Tuning a minibinder against a helix-turn-helix regulator

The target is a helix-turn-helix transcriptional regulator from Actinomycetes, possibly a single domain of it.

Target sequence: MSQPSKYLSEMQSINPLGEFIRARRGATSPTQVGLPDGGPRRIPGLRRHEVAMLAGVSEGYYARLEQGREKNPSDQVLNALIRVFGLDAEAAEHLHTLARPRVRAADGGPTPRGDRPAAHLVHLISSWNTPALVLGPRFDILAANDAAKVLLGVMGTETSLPRFVFLNPVARRFYRDWEQIARTYVAGLRAAASLHTGDETLYRLVAQLSASDADFDRLWAKYDVPARAHQTNRLLHPGVGELTLIHQTFAVHGSPGHQLGTYQAAPGSPSEAALRRLLGGAGRRGSADEGRPVLVGEPGPVTA

Starting minibinder, 77 residues: MASDESLREYLRELDEEEARVDRAEGEGNDEAKIQVRVLIRLVREMVPSLSDESLREVLEAIRRYIDNGEPLKFIII

Modelled complex:
Amino acid sequence: MSQPSKYLSEMQSINPLGEFIRARRGATSPTQVGLPDGGPRRIPGLRRHEVAMLAGVSEGYYARLEQGREKNPSDQVLNALIRVFGLDAEAAEHLHTLARPRVRAADGGPTPRGDRPAAHLVHLISSWNTPALVLGPRFDILAANDAAKVLLGVMGTETSLPRFVFLNPVARRFYRDWEQIARTYVAGLRAAASLHTGDETLYRLVAQLSASDADFDRLWAKYDVPARAHQTNRLLHPGVGELTLIHQTFAVHGSPGHQLGTYQAAPGSPSEAALRRLLGGAGRRGSADEGRPVLVGEPGPVTA
Amino acid sequence: MASDESLREYLRELDEEEARVDRAEGEGNDEAKIQVRVLIRLVREMVPSLSDESLREVLEAIRRYIDNGEPLKFIII
């Protein structure tokens, strides 16, 4: 049995909407909404009755919403909460996603506990020159093509991107914008926890990271929203130095929570040349095949 | 898997979309143009491995991104 984290009861909750809005209430200061900050408060955020007043609902209704006793708030209520909490577009979309009825069959996918990539995904990326990964719901690398293995060689035998980012000190130098990368993975893990309750492997991962790294603990408590589908990764790579890559992710149809991730340099940039050098150098590494002029090096002649 | 004729057609459509991006110089965000070029180059690698249905969905997603700035959200694999 995994060690419980201080967030265990939160992650085992079937009320992700209520947990999200409670977190937003704690993060919204009275001055942000035009209320007096006249003297000491015991808590930094809004009280339930303040949110209810500003959103135009009764305090009882709002309390039931936080507790998970109101399941399908109207768009009018959701828009009021967006306004009260000052949510940007990504956070507002997440709120709407959490408020939808719990009908997971519409996603059509296997459970988030699937740890094996579909064989066709592995085959798909194996022929690409572009670094590509198949990621599971907890951001484990389930498969990587040869280019991705070269690019991410600094991970060694580690297959969990969150564990690499938070627990391996190399990651803090490898990612020049480490804080941005860390926020991305925490937000992604928060979204996974909200959408796939009961994932014991996720609970164990969060417990490990929370116990081991204060930055993880701080970021988890902020309850940030998921990142965009693409993100610029500025790397300091041991093989070629500075690389600026666009990391693009794609949802995998039929496998909710699984993603296909790619890394590409802007065309014509110095990073494009550096990436080609990195990947070309890996293709020349020594092996038993290097000394065999079989079909690759010899167009057919078998001479006596 | 797409037929050889379908593959040629999709590659031609990708060339046309890239040309549309190039003609739009000075209309928009240079970062967005870079993102589209990066995506088109990736799709060229994917074309031989995708079904006709998947290719059409990818092409439509690219067009919506170029035309409307809609986020790229879907691959059918």

The site spans target strands carrying H230, I246, F250, T262 and Q264, bordered by loops that include W128 to T130 and A251 to H253. The binder covers it with its second helix and C-terminal tail. Residues named here with numbers up to 77 are the binder's, and higher numbers are the target's. Every structure and every verdict on binding comes from computation, not experiment. Each variant is made from the baseline, the best design so far, and compared with it.

1. What does L42→S + I77→L do? In helix 2, L42 rests against the target's W128, T130, F250 and T262, while the tail's I77 touches L121 and L124. Result: the variant scores below the baseline and is dropped. S42 trades those contacts for a hydrogen bond to Q264. L77 moves to F250 and L260, pairing its backbone with A251 and H253. Serine probably leaves a hydrophobic space unfilled, though the tail shifts too.

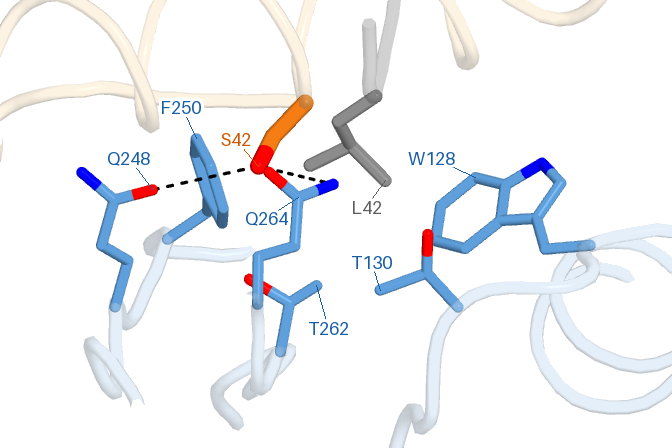
L42→S near target W128, T130, F250 and Q264, with the old side chain gray, the new one orange and target residues blue. These views use one predicted model apiece and draw its polar contacts as dashes; the text counts only contacts that most of the models share.

2. How does L7→I + I34→L fare? L7, in helix 1, has no lasting target contact, and I34, in helix 2, touches A266. Result: the pair is predicted to boost binding and becomes the baseline. L34 reaches I246 as well as A266, while I7 stays off the interface. The binder's I75 gains H253, and R41 loses its salt bridge to E272. Leucine's shape may suit this nonpolar patch, although neither mutation is tested alone.

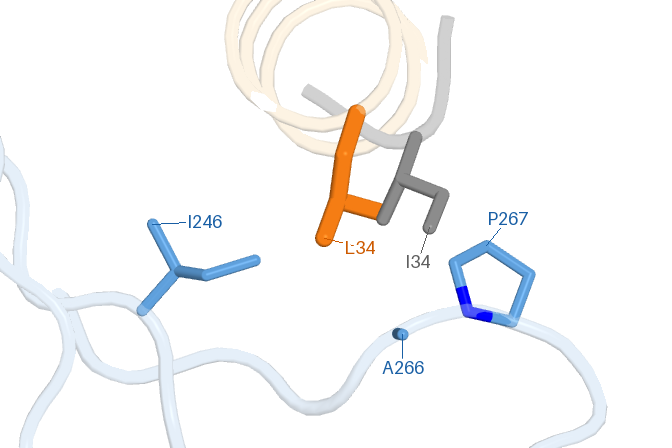
I34→L beside target I246, A266 and P267.

3. What follows from L42→K + I77→L? L42 lies among W128, T130, F250 and T262, and I77 now meets H120, L121 and H253. Result: the variant is far inferior by the score, so the baseline stands. The binder cannot be placed with confidence, leaving no new contacts to read. Burying lysine's charge in a largely nonpolar spot is a plausible cause.

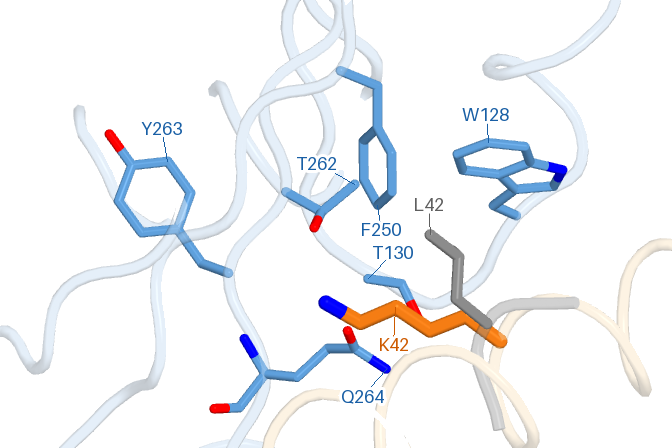
L42→K laid onto the earlier design's pose, among target W128, T130, F250 and T262.

4. What about A32→E + I76→V? A32, in helix 2, has no stable partner, and the tail's I76 leans on F250 and L260. Result: the variant scores about level with the baseline and is not kept. E32 finds no partner either, and V76 lies against A251 and H253. The tail seems to exchange one set of contacts for a comparable one.

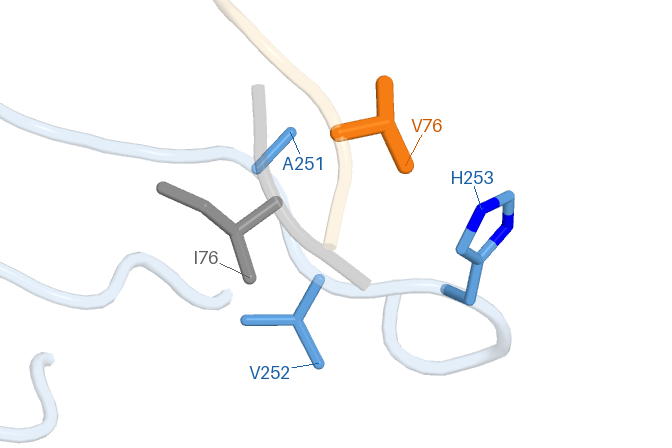
I76→V near target A251, V252 and H253, with the old binder laid onto the new pose.

5. How does helix 2 respond to L42→I + M46→E? Both original residues touch the target's W128, and L42 also meets T130, F250 and T262. Result: the pair is predicted to be severely damaging and is discarded. No reliable pose emerges. Isoleucine branches close to the backbone and may fit poorly, while glutamate brings charge to a hydrophobic surface. Either could be responsible.

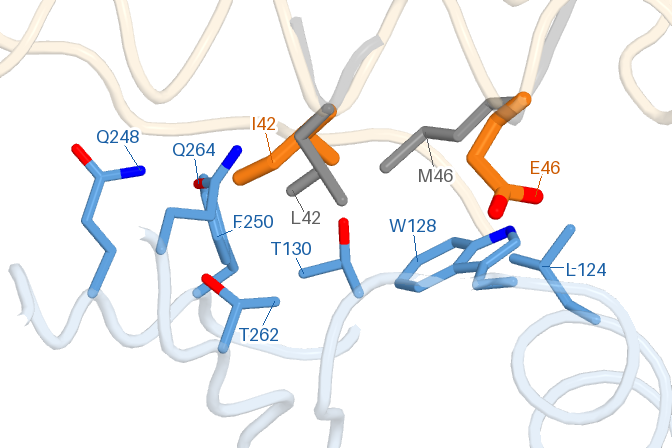
L42→I + M46→E laid onto the earlier design's pose, near target L124, W128, T130 and F250.

6. What comes of S3→T + K73→D? S3, in the N-terminal loop, makes no steady contact, whereas the tail's K73 forms a salt bridge with E93. Result: the mutations are predicted to be tolerated, with about no change, and the baseline stays. T3 remains uninvolved, and D73 pairs with R228. With both charges available on the target nearby, one salt bridge apparently substitutes for the other.

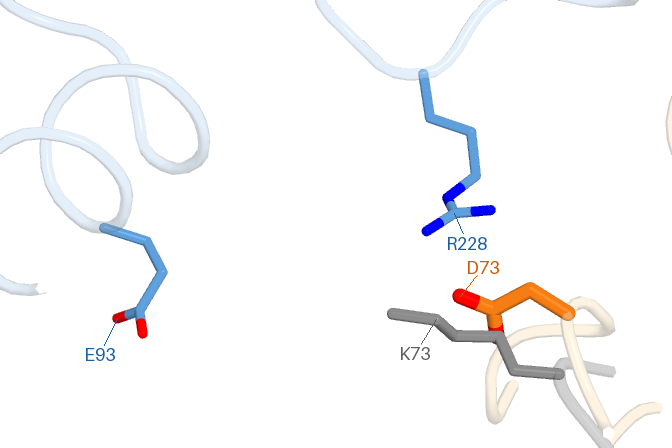
K73→D with target E93 and R228.

7. Where does M46→I + I76→V lead? M46 contacts W128, and I76 contacts F250 and L260. Result: the variant scores above the baseline and replaces it. I46 keeps W128, and V76 moves to A251 and H253. The binder's S49 now touches and hydrogen-bonds to W128, as L42 and E45 leave that ring, and I75 gains a backbone bond to A251. Since I76→V brings no gain in variant 4, isoleucine may help by resettling the helix around W128, alone or together with valine.

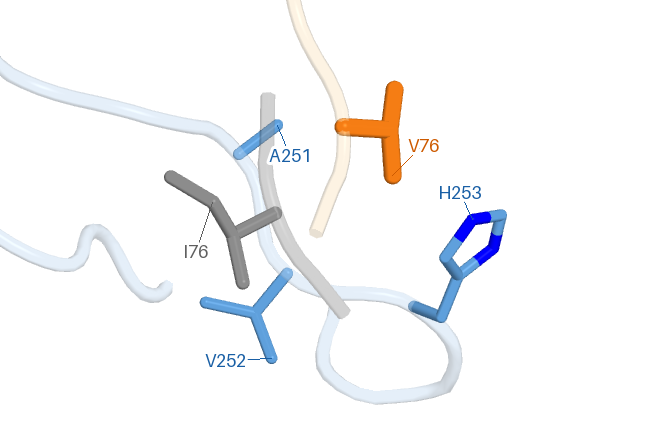
I76→V beside target A251, V252 and H253, with the old binder laid onto the new pose.

8. What happens with Q35→L + L42→Y? Q35, in helix 2, only grazes Q248, while L42 sits against T130, F250, T262 and Q264. Result: the pair is predicted to diminish binding sharply and is rejected. The binder's placement becomes uncertain. Tyrosine may be too bulky here. Every replacement of L42 has accompanied a loss, suggesting a need for leucine's shape and hydrophobicity, though each comes with a second mutation.

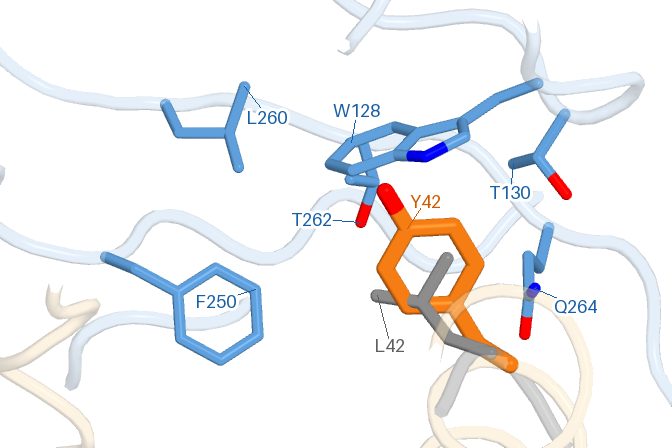
L42→Y among target W128, T130, F250, T262 and Q264.

9. How about L34→Y + I77→K? L34 touches I246 and A266. I77 lies against F250 and L260, its backbone bonded to A251 and H253. Result: this variant scores far below the baseline and is set aside. Without a trustworthy pose, contacts cannot explain the loss. Tyrosine may crowd its patch, and lysine may be ill suited to the nonpolar surface under the tail.

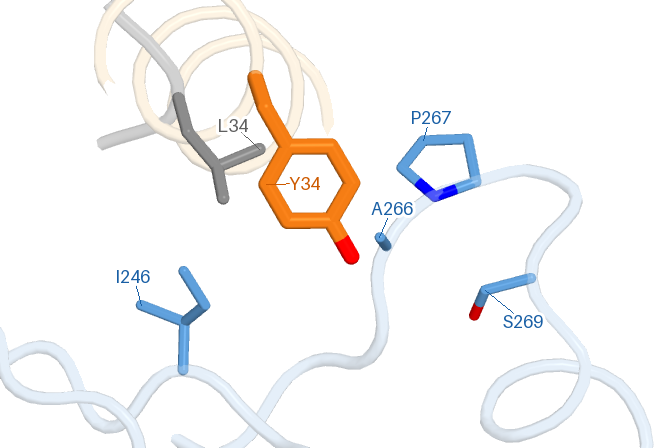
L34→Y near target I246, A266, P267 and S269.

10. What does the tail make of V76→L + I77→H? V76 touches A251 and H253, while I77 bonds to their backbone and covers F250 and L260. Result: the variant is roughly equal by the score and is not adopted. L76 takes over F250 and the backbone bonds, and H77 rests on H253. The tail appears to slide by one residue, preserving much the same arrangement.

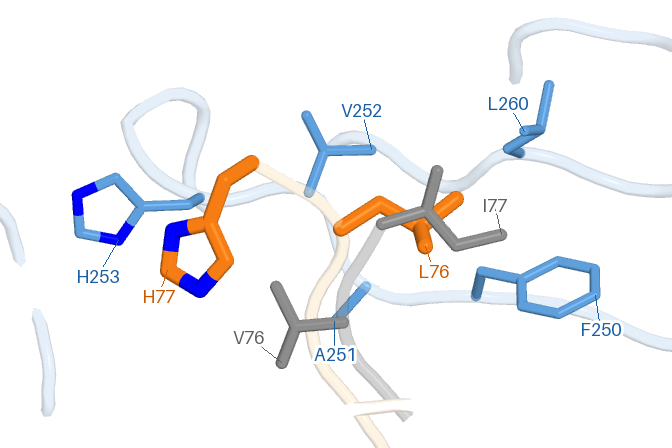
V76→L + I77→H beside target F250, A251, H253 and L260.

11. What is the effect of A32→E + Q35→A? A32 has no lasting contact, and Q35 just brushes Q248. Result: the pair is predicted to be advantageous and becomes the baseline. E32 forms a salt bridge with R228 and a hydrogen bond to H230. A35 nestles against H230, and the binder's F74 gains A229. Because E32 finds no partner in variant 4, where Q35 remains, the smaller alanine may let the glutamate reach the target, though position 46 also differs between them.

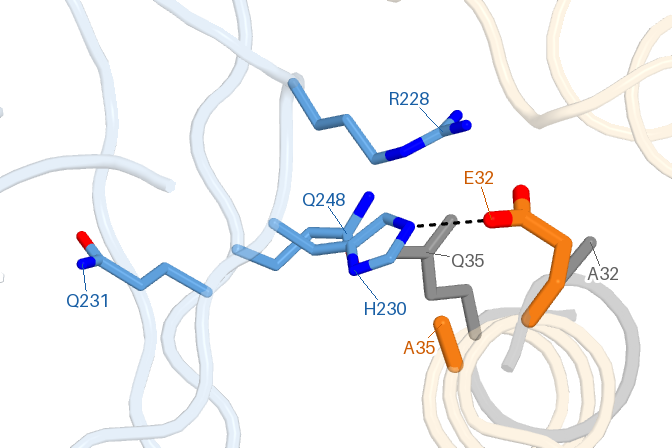
A32→E + Q35→A near target R228, H230, Q231 and Q248.

12. How do the loop mutations E27→K + L72→I turn out? E27 has no steady target partner, and L72 touches H230. Result: the variant is inferior by the score and is left behind. Neither new residue holds a contact. A35 gains a backbone hydrogen bond to Q248, but F74 loses A229 and S49 no longer lies snugly against W128. A loosened tail is a likely cost, although the charge reversal could contribute.

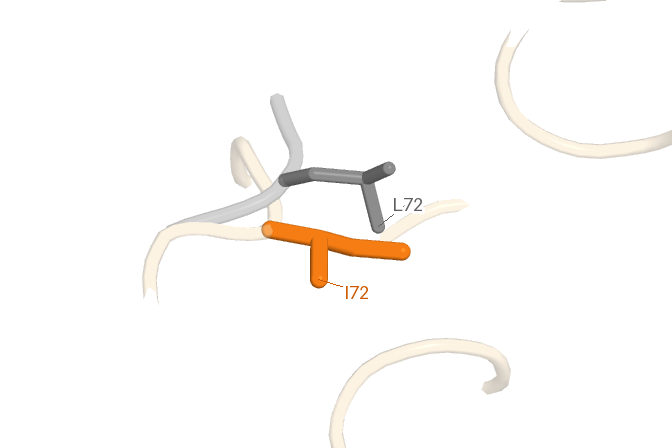
L72→I, with the old binder laid onto the new pose and no target residue near enough to draw.

13. What should we expect of L34→Y + F74→Y? L34 meets I246 and A266, and the tail's F74 meets A229 and T249. Result: the pair is predicted to diminish binding greatly, and the baseline holds. Y34 retains both partners, Y74 keeps only A229, and the binder's V38 loses its backbone hydrogen bond to Q264. Tyrosine at 34, shared with variant 9, may nudge the helix out of place, but it is never tested alone.

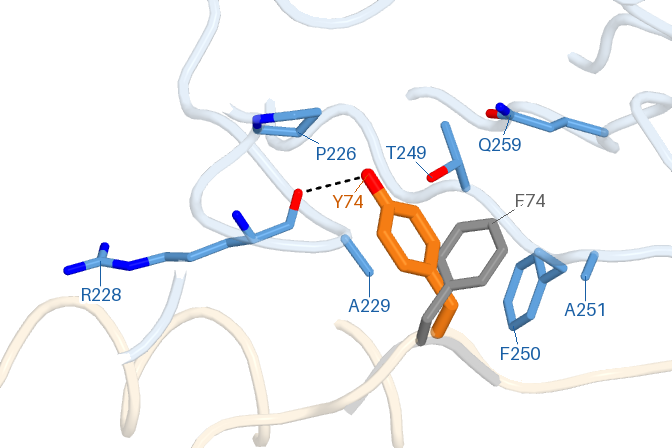
F74→Y near target R228, A229, T249 and A251.

14. And V38→K + L72→M? In the middle of helix 2, V38 presses against I246 and Q264, with a backbone hydrogen bond to the latter. L72 touches H230. Result: scoring far below the baseline, the variant is dropped. No dependable pose is found. A long, charged lysine probably cannot occupy valine's compact space, although methionine's share is unknown.

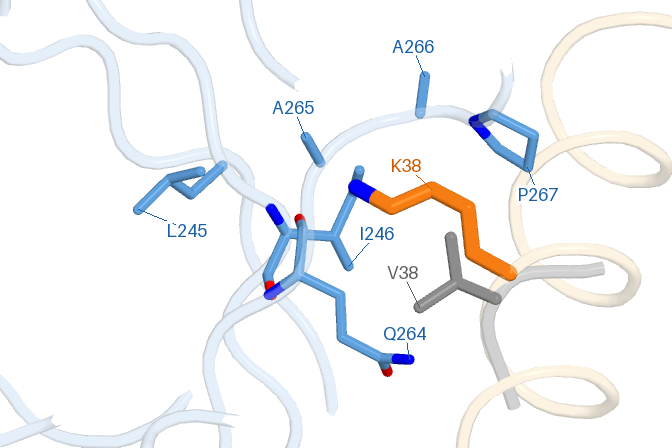
V38→K laid onto the earlier design's pose, near target I246, Q264 and A266.

15. Where does A35→S + F74→T land? A35 contacts H230, and F74 contacts A229 and T249. Result: it scores about the same as the baseline, which is retained. S35 stays against H230 and adds a hydrogen bond to it, while T74 only skims E90, A229 and A251. The binder's E31 gains a salt bridge to R228, and V76 reaches V252. These additions may offset the loss of the aromatic ring.

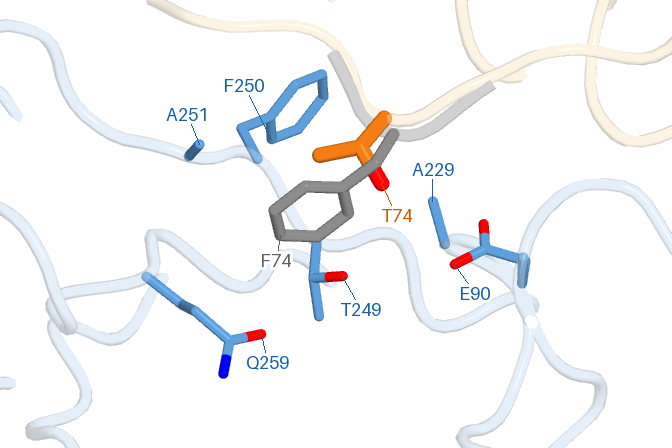
F74→T near target E90, A229, T249 and A251.

16. What does S49→V + V76→Y bring? S49, late in helix 2, touches L124 and W128 and hydrogen-bonds to the latter. V76 lies on A251 and H253. Result: the pair is predicted to be damaging and is not carried forward. V49 keeps only L124, whereas Y76 keeps both partners. The likelier cost is the lost link to W128, since valine lacks serine's hydroxyl.

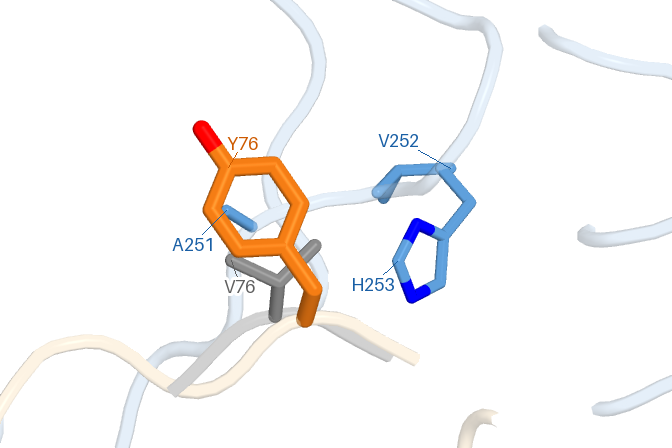
V76→Y beside target A251, V252 and H253.

17. How does E45→H + V76→F compare? E45, in helix 2, rests on N129 and hydrogen-bonds to T130 and to the backbone of both residues. V76 touches A251 and H253. Result: by the score the variant is far inferior, and the baseline remains. F76 keeps its partners, but H45 has no stable contact, L42 loses T130 and S49 loses W128. Glutamate's carboxylate probably anchors the helix to this loop in a way histidine cannot. An aromatic residue at 76, also present in variant 16, may add to the cost.

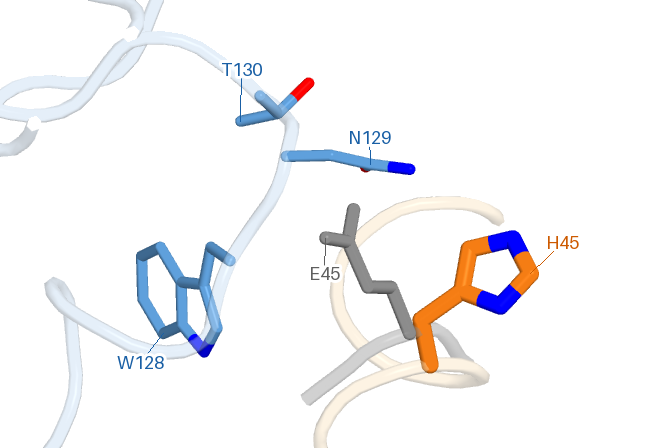
E45→H beside target W128, N129 and T130.

The best design is variant 11, which carries L7→I + A32→E + I34→L + Q35→A + M46→I + I76→V. It scores far above the starting design, and its interface is predicted with confidence.

Final sequence: MASDESIREYLRELDEEEARVDRAEGEGNDEEKLAVRVLIRLVREIVPSLSDESLREVLEAIRRYIDNGEPLKFIVI

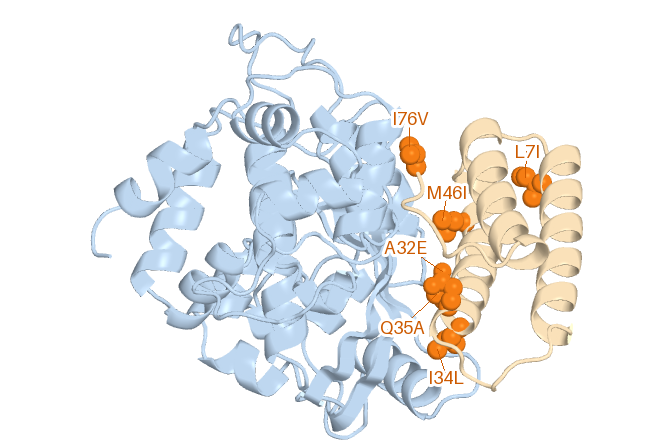
The whole final complex, with the target pale blue, the binder pale orange and side chains that differ from the start as orange spheres.

What, then, does this target want? The predictions favor a helix with a face of modestly sized aliphatic side chains: leucine at 34 against I246 and A266, valine at 38 against I246 and Q264, leucine at 42 against T130, F250 and T262, and isoleucine at 46 against W128. Polar anchors flank this face. Glutamate at 32 reaches R228 and H230 alongside a small residue at 35, glutamate at 45 holds N129 and T130, and serine at 49 bonds to W128.

In the tail, the predictions favor leucine at 72 against H230, hydrophobic cover for F250, and backbone pairing with A251 and H253, with some freedom in the side chains at 73, 74, 76 and 77. Since all mutations come in pairs, individual blame remains an inference. Still, the predictions argue against lysine at 38 or 77, tyrosine at 34, aromatic rings at 76, and replacing L42, E45 or S49.